The target is the hydrogenase maturation factor HypA from Halieaceae.

Target sequence: MHEVALCQSLVDIIRDQQRARGFKRARRVFVEVGVLGHVDPHALSFAFDVEAQGSPAEGAELVIEEIEGRAWCMDCSELVTVMRRGDPCPGCGGFGMIVEQGDELRLKELEVV

Starting minibinder sequence: MKRKRKERKSRLKARRHYYYPFFSPGFAGYFVVVEEEEYEDGVRFLRFLTAAEFLAWLRLQAQ

A model of the two together, with the target as the first chain:
Amino acid sequence: MHEVALCQSLVDIIRDQQRARGFKRARRVFVEVGVLGHVDPHALSFAFDVEAQGSPAEGAELVIEEIEGRAWCMDCSELVTVMRRGDPCPGCGGFGMIVEQGDELRLKELEVV
Amino acid sequence: MKRKRKERKSRLKARRHYYYPFFSPGFAGYFVVVEEEEYEDGVRFLRFLTAAEFLAWLRLQAQ
């Protein structure tokens, strides 16, 4: 499951930061996840709880900010919000759109003690 | 009685920047700065800044 691999990587980052900064443990972990990507936030949270066991991130809350999909509609000449890849433009119903955001997967911040 | 303008109950004790290129193969991103904010209650926040975010921060310091 690719959420497991992502969480393993996230925990490795947190271990590296603990070694560099000397904190005891992470309390909250803030990530951005794009709605147009292939990551299920609920699955990610579940995998994180499991993968963090025995690490400085054990028991930490994974705080997910979902990043809305934004696309340039060529027919409307404006930036529109899209909920799924393949959906029509909400303004005109056309399909001539270039996705400009919504597939982010980024570690933003750690709250540590 | 003083009004607190900060969101947090505890006072900011220190803010530090570590220049540390970091590649994250799982969570995509190339970070150039870790900004650490340490509060008097012992809580620390580590923000992972991209080059663009760090440059914006530098422009604010120059003012």

Nothing here was tested in the lab: all structures and all effects on binding are a model's predictions.

## Variant 1

What does Y18R+T50G do, in the binder's first strand and a loop?

Result: The pair is predicted to impair binding, so the start remains the best design so far. Binder Y18 lies against target R21, and arginine brings a like charge there, a plausible source of repulsion. Position 50 only grazes target R106 with either residue.

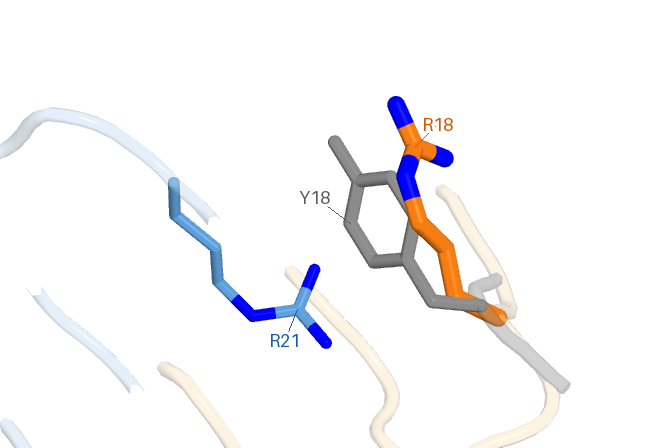
Y18R beside target R21, with the old side chain gray, the new one orange and target residues blue. Throughout, dashed lines are the polar contacts of just the one model drawn; the text counts only contacts that most of the models share.

## Variant 2

How does the binder's third strand take V43R+F45Q+F48H?

Result: Predicted binding is about the same, and nothing is kept. Binder R43 forms a salt bridge with target E111, while Q45 largely gives up phenylalanine's contact with target E109 and E111. H48 keeps the backbone hydrogen bonds to target R106 and K108 but no longer packs against Q17, E109 or L110. Gains and losses may cancel.

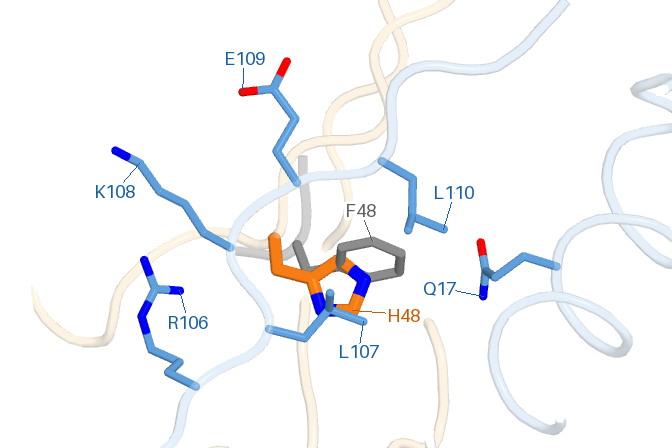
F48H with target Q17 and R106 to L110.

## Variant 3

What follows from G26A+A28G+F31N, in the binder's second strand and the loop before it?

Result: These substitutions are predicted to improve binding, and all three enter the best design so far. Binder A26, like glycine, only brushes the target. G28 preserves the backbone hydrogen bond with target L105, and N31 gives up phenylalanine's contact with target R106. Nearby, binder F27 gains target S9 but loses V31, and binder Y20 reaches target Q17. The contacts do not clearly explain the gain or single out a substitution.

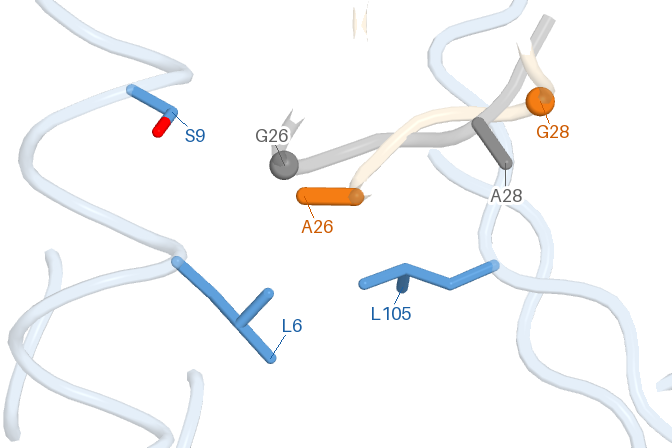
G26A and A28G with target L6, S9 and L105.

## Variant 4

What is the effect of F27S+V34A in the binder's second strand?

Result: The variant is predicted to impair binding and is dropped. Binder F27 nestles among target L6, S9, L10, L105, R106 and L107, a leucine-rich patch that a small, polar serine cannot fill. Binder V34 has only a faint contact with target Q17 to lose, so the missing ring is the likelier cause.

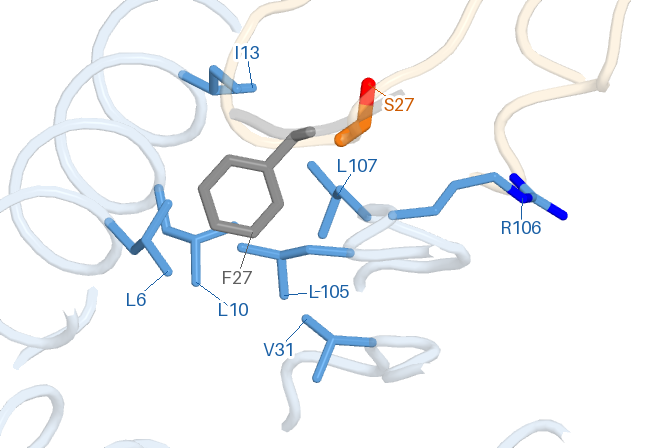
F27S with target residues including L6, L10, L105 and L107.

## Variant 5

How does R44F+F48T fare in the binder's third strand?

Result: It is predicted to impair binding greatly and is not kept. Binder F44 still pairs with target V112 but loses arginine's hydrogen bond to the backbone of target R21. Binder F48 spans target I13, Q17, L107, K108 and L110, whereas the short threonine hardly reaches K108 and loses the backbone bonds to R106 and K108. Both packing and strand pairing suffer.

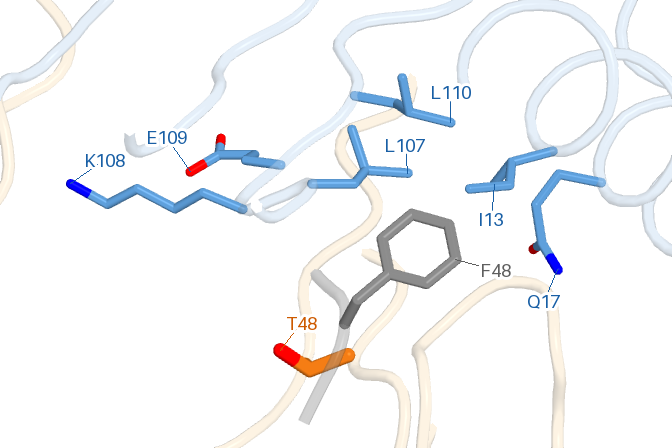
F48T with target I13, Q17 and L107 to L110.

## Variant 6

What happens with R3Y+L46H, near the binder's N-terminus and in its third strand?

Result: The prediction is impaired binding, so neither is kept. Binder Y3 adds a contact with target F30. Binder L46 rests against target F23 and L110; histidine keeps the backbone bond with L110, but its side chain meets R21, F23 and V112 instead. A polar ring may suit this largely hydrophobic spot less than leucine does.

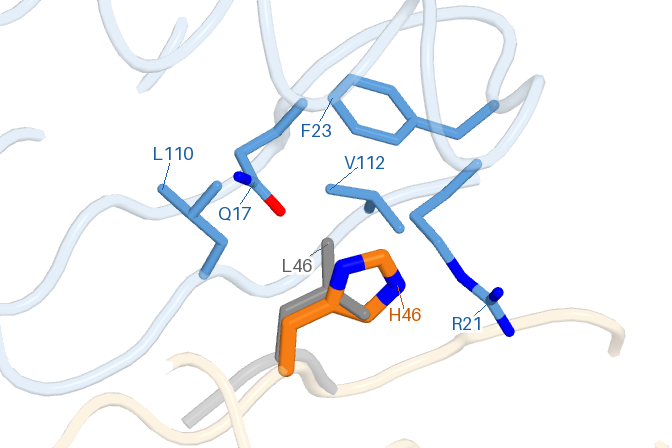
L46H with target Q17, R21, F23, L110 and V112.

## Variant 7

What about L46H+E53Y, which also reaches into the binder's helix?

Result: This pair is predicted to impair binding and is discarded. Binder H46 adds a hydrogen bond to target Q17 but again stops packing against L110. Y53 loses glutamate's salt bridge with target R106. Seeing H46 in both this variant and the previous one casts suspicion on it, though it is never tested alone.

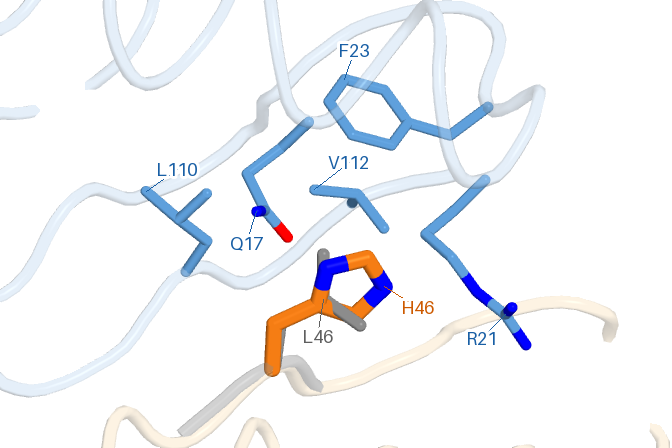
L46H with target Q17, R21, F23, L110 and V112.

## Variant 8

What does K6E+K9A+V43T do, in the binder's N-terminal loop and third strand?

Result: Binding is predicted to be essentially unchanged, and the best design so far stands. Binder positions 6 and 9 make no lasting contact with the target before or after. Threonine, branched like valine and similar in size, preserves position 43's contact with target E111.

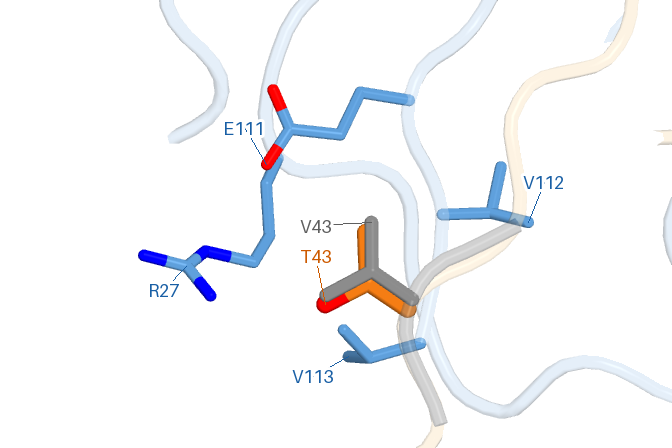
V43T with target R27, E111, V112 and V113.

## Variant 9

How do the binder's first two strands respond to Y18E+F22Q+G28Y?

Result: Together these are predicted to impair binding, and none is carried forward. Binder E18 gains a salt bridge with target R21 and a hydrogen bond to Q17. However, Q22 loses phenylalanine's hydrophobic contact with target I13, and Y28 loses the backbone bond with target L105. The new polar contacts apparently do not make up for the losses.

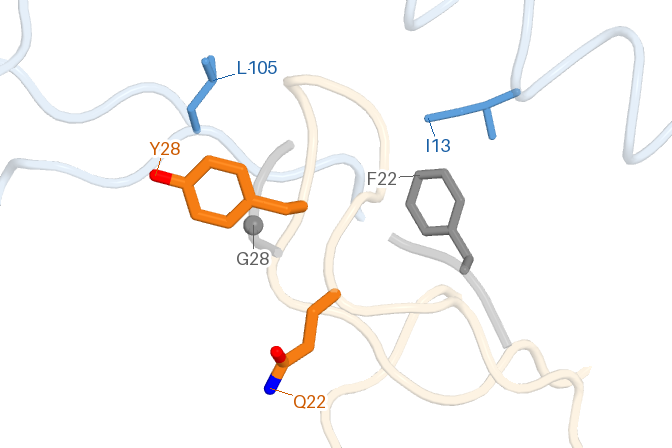
G28Y and F22Q with target I13 and L105.

## Variant 10

What comes of V43T+F45R in the binder's third strand?

Result: No real change in binding is predicted, and the pair is set aside. Binder T43 still meets target E111. R45 exchanges phenylalanine's contact with E111 for a salt bridge to target E109, which it also lies against. This acidic face seems to accept either an aromatic or a positive side chain.

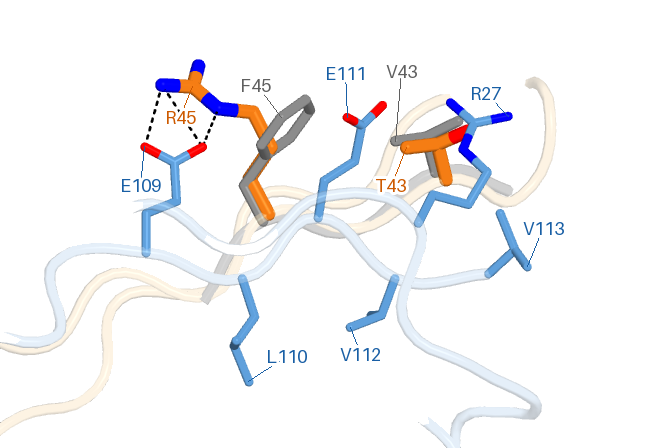
V43T and F45R with target R27 and E109 to V113.

## Variant 11

What does Y18D+V34K+F48M do across the binder's three strands?

Result: It is predicted to impair binding severely and is dropped. Binder D18 forms a salt bridge with target R21, and K34 stays clear of the target. M48 still meets target L107, K108 and L110, but loses I13, Q17 and the backbone bond to R106. Flexible methionine may be a poor stand-in for the ring here, although the other substitutions could contribute.

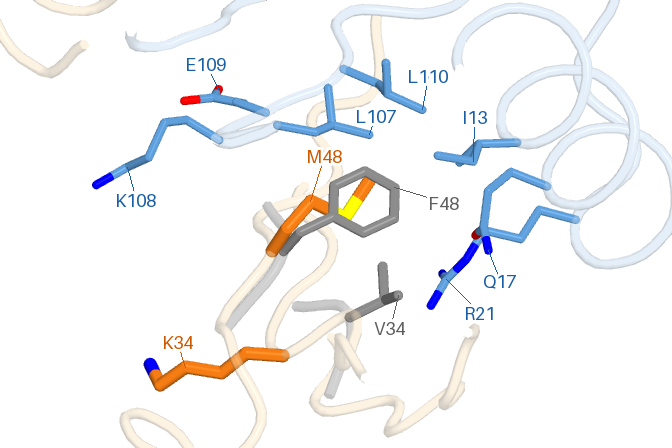
F48M and V34K with target residues including I13, Q17, R21 and L107.

## Variant 12

How does the binder take R3E+E36S+F48P, in its N-terminal loop and its second and third strands?

Result: The model predicts greatly impaired binding, and the variant is discarded. The binder adopts a different pose, with P48 off the target. Proline has no backbone NH to donate, so it probably disrupts pairing with the target strand at K108. Binder positions 3 and 36 have little contact to lose.

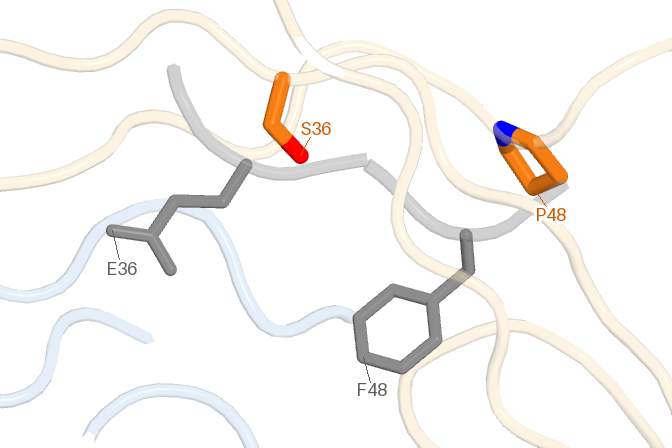
F48P and E36S, with the old binder laid onto the new pose and no target residue close enough to draw.

## Variant 13

What is the effect of R3Y+R44Y+F48L, in the binder's N-terminal loop and third strand?

Result: Predicted binding stays about level, and nothing is kept. Binder L48 packs against fewer residues than phenylalanine but holds target L107 and the backbone bonds to R106 and K108. Y44 loses the hydrogen bond to target R21's backbone while still pairing with V112. New contacts, including binder Y3 with target F30, may compensate.

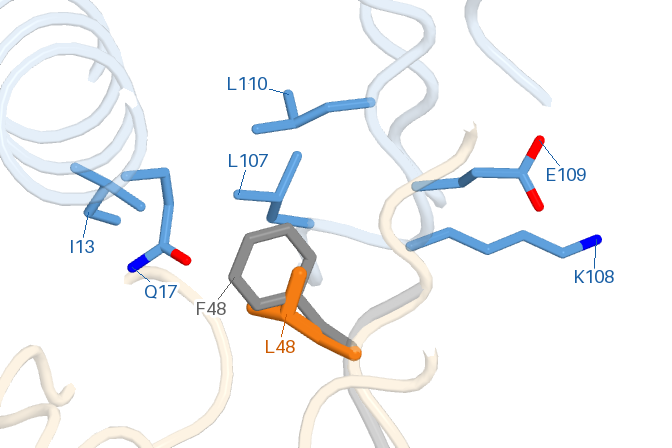
F48L with target I13, Q17 and L107 to L110.

## Variant 14

What follows from Y18F+R44Q+F48H in the binder's first and third strands?

Result: The combination is predicted to impair binding greatly and is dropped. Binder F18 still lies against target R21, Q44 loses the bond to R21's backbone, and H48 keeps its backbone bonds with reduced packing. Variant 2 tolerates H48 and variant 13 tolerates losing that R21 bond, so the cost may lie in the combination. The contacts do not settle it.

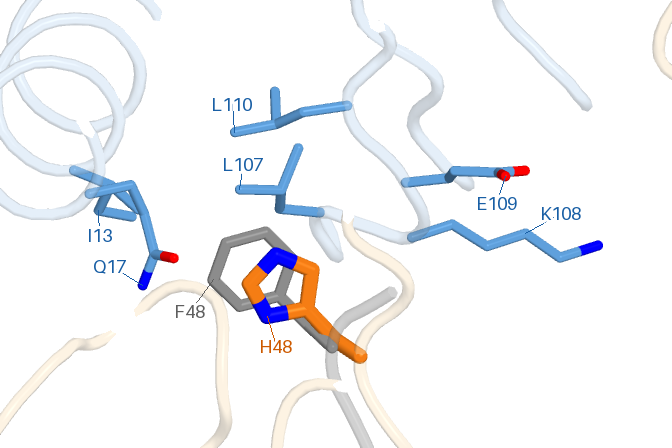
F48H with target I13, Q17 and L107 to L110.

## Variant 15

How does G42W+R44W+L46Y fare along the binder's third strand?

Result: A large impairment of binding is predicted, so none is kept. Both binder tryptophans reach target V113, but W44 loses the bond to target R21's backbone. Y46, like H46, packs against target R21, F23 and V112 instead of L110, and binder Y20 and F48 lose target Q17. The bulky rings may keep the strand from seating well.

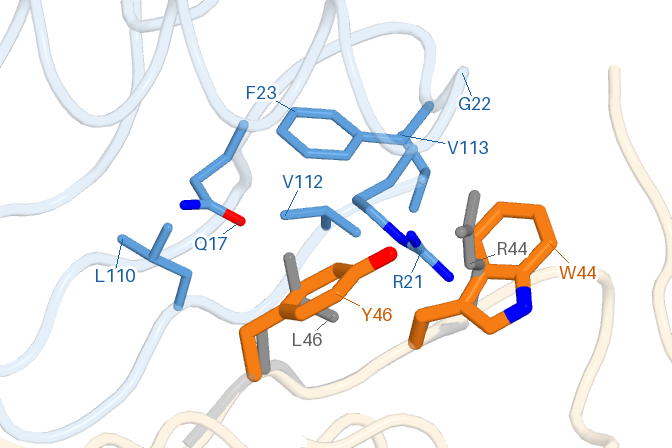
L46Y and R44W with target residues including R21, F23, L110, V112 and V113.

## Variant 16

What happens with F27I+R47H+E53T, in the binder's second strand, third strand and helix?

Result: These are predicted to impair binding sharply and are discarded. The pose shifts, and binder I27 meets only target I13 and L105, leaving much of phenylalanine's patch. T53 loses the salt bridge with target R106, while position 47 remains marginal. Hydrophobicity alone may not be enough at position 27.

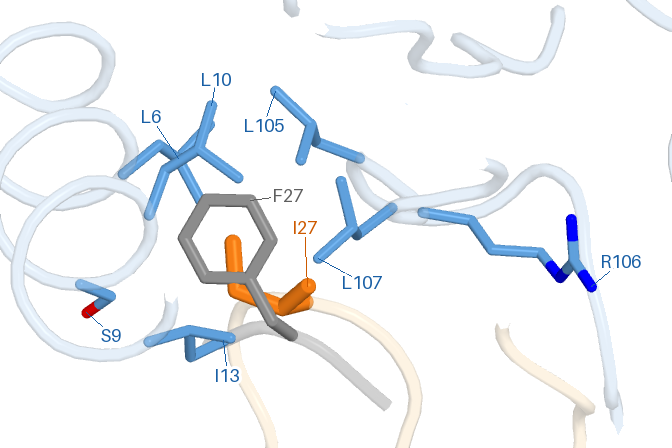
F27I with target L6, S9, L10, I13 and L105 to L107.

## Variant 17

What does F27R+V43K do in the binder's second and third strands?

Result: It is predicted to impair binding and is not kept. The binder's new R27 leaves the leucine patch for target E104 and a salt bridge with D103. Binder K43 sits near the target's own R27, a like charge. Lost packing and repulsion could both contribute.

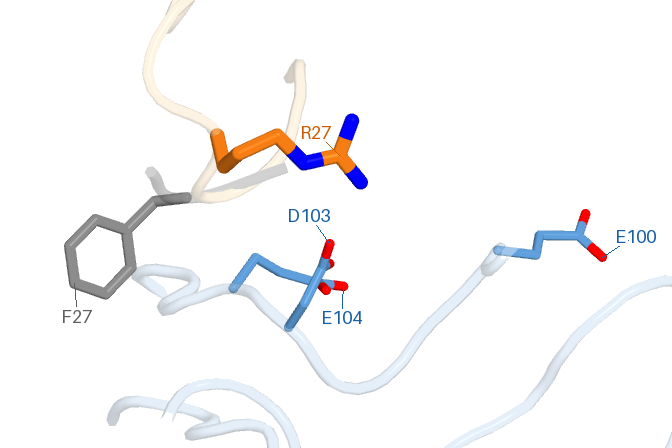
F27R with target E100, D103 and E104, the old binder laid onto the new pose.

## Variant 18

What comes of P21Y+V43T in the binder's first and third strands?

Result: The pair is predicted to improve binding, and both are kept. Binder Y21 makes no lasting target contact, and T43 meets target E111 as valine does. Nearby, binder Y18 gains a hydrogen bond to target Q17 and Y20 reaches target I13, although G28 loses its bond with target L105. Variants 8 and 10 contain V43T without a gain, hinting that removing proline lets the first strand settle better, but P21Y is never tested alone.

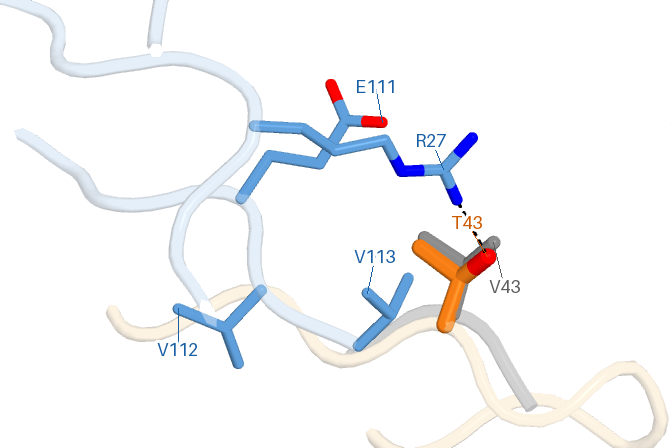
V43T with target R27, E111, V112 and V113.

## What the predictions favor

The best design overall is variant 18, carrying P21Y+G26A+A28G+F31N+V43T. It is predicted to bind far better than the start, with a confidently modelled interface.

Final sequence: MKRKRKERKSRLKARRHYYYYFFSPAFGGYNVVVEEEEYEDGTRFLRFLTAAEFLAWLRLQAQ

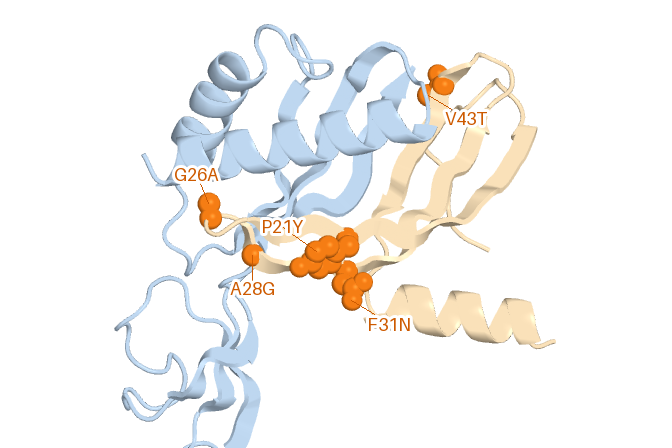
The final complex, with the target pale blue, the binder pale orange and side chains that differ from the start as orange spheres.

The predictions favor a binder strand that pairs, through positions 44, 46 and 48, with the backbone of target V112, L110 and K108. Hydrophobic side chains fill in beside it: phenylalanine at binder 27 against target L10, I13 and L105, leucine at 46 against target F23 and L110, and phenylalanine at 48 against target I13, Q17, L107 and L110. Leucine or histidine at 48 is tolerated in some combinations, without a gain.

Arginine at binder 44 reaches the backbone of target R21, though one variant manages with tyrosine. Aromatics at binder 18, 20 and 22 cover the target helix from S9 to R21. Binder positions 43 and 45, facing target E109 and E111, appear more permissive.

The predictions argue against replacing binder F27, against polar rings at 46, and against threonine, methionine or proline at 48. Placing a positive charge at binder 18, beside target R21, also looks unfavorable, and new salt bridges do not appear to repay lost hydrophobic packing. Because every variant combines substitutions, these preferences for single positions remain inferences.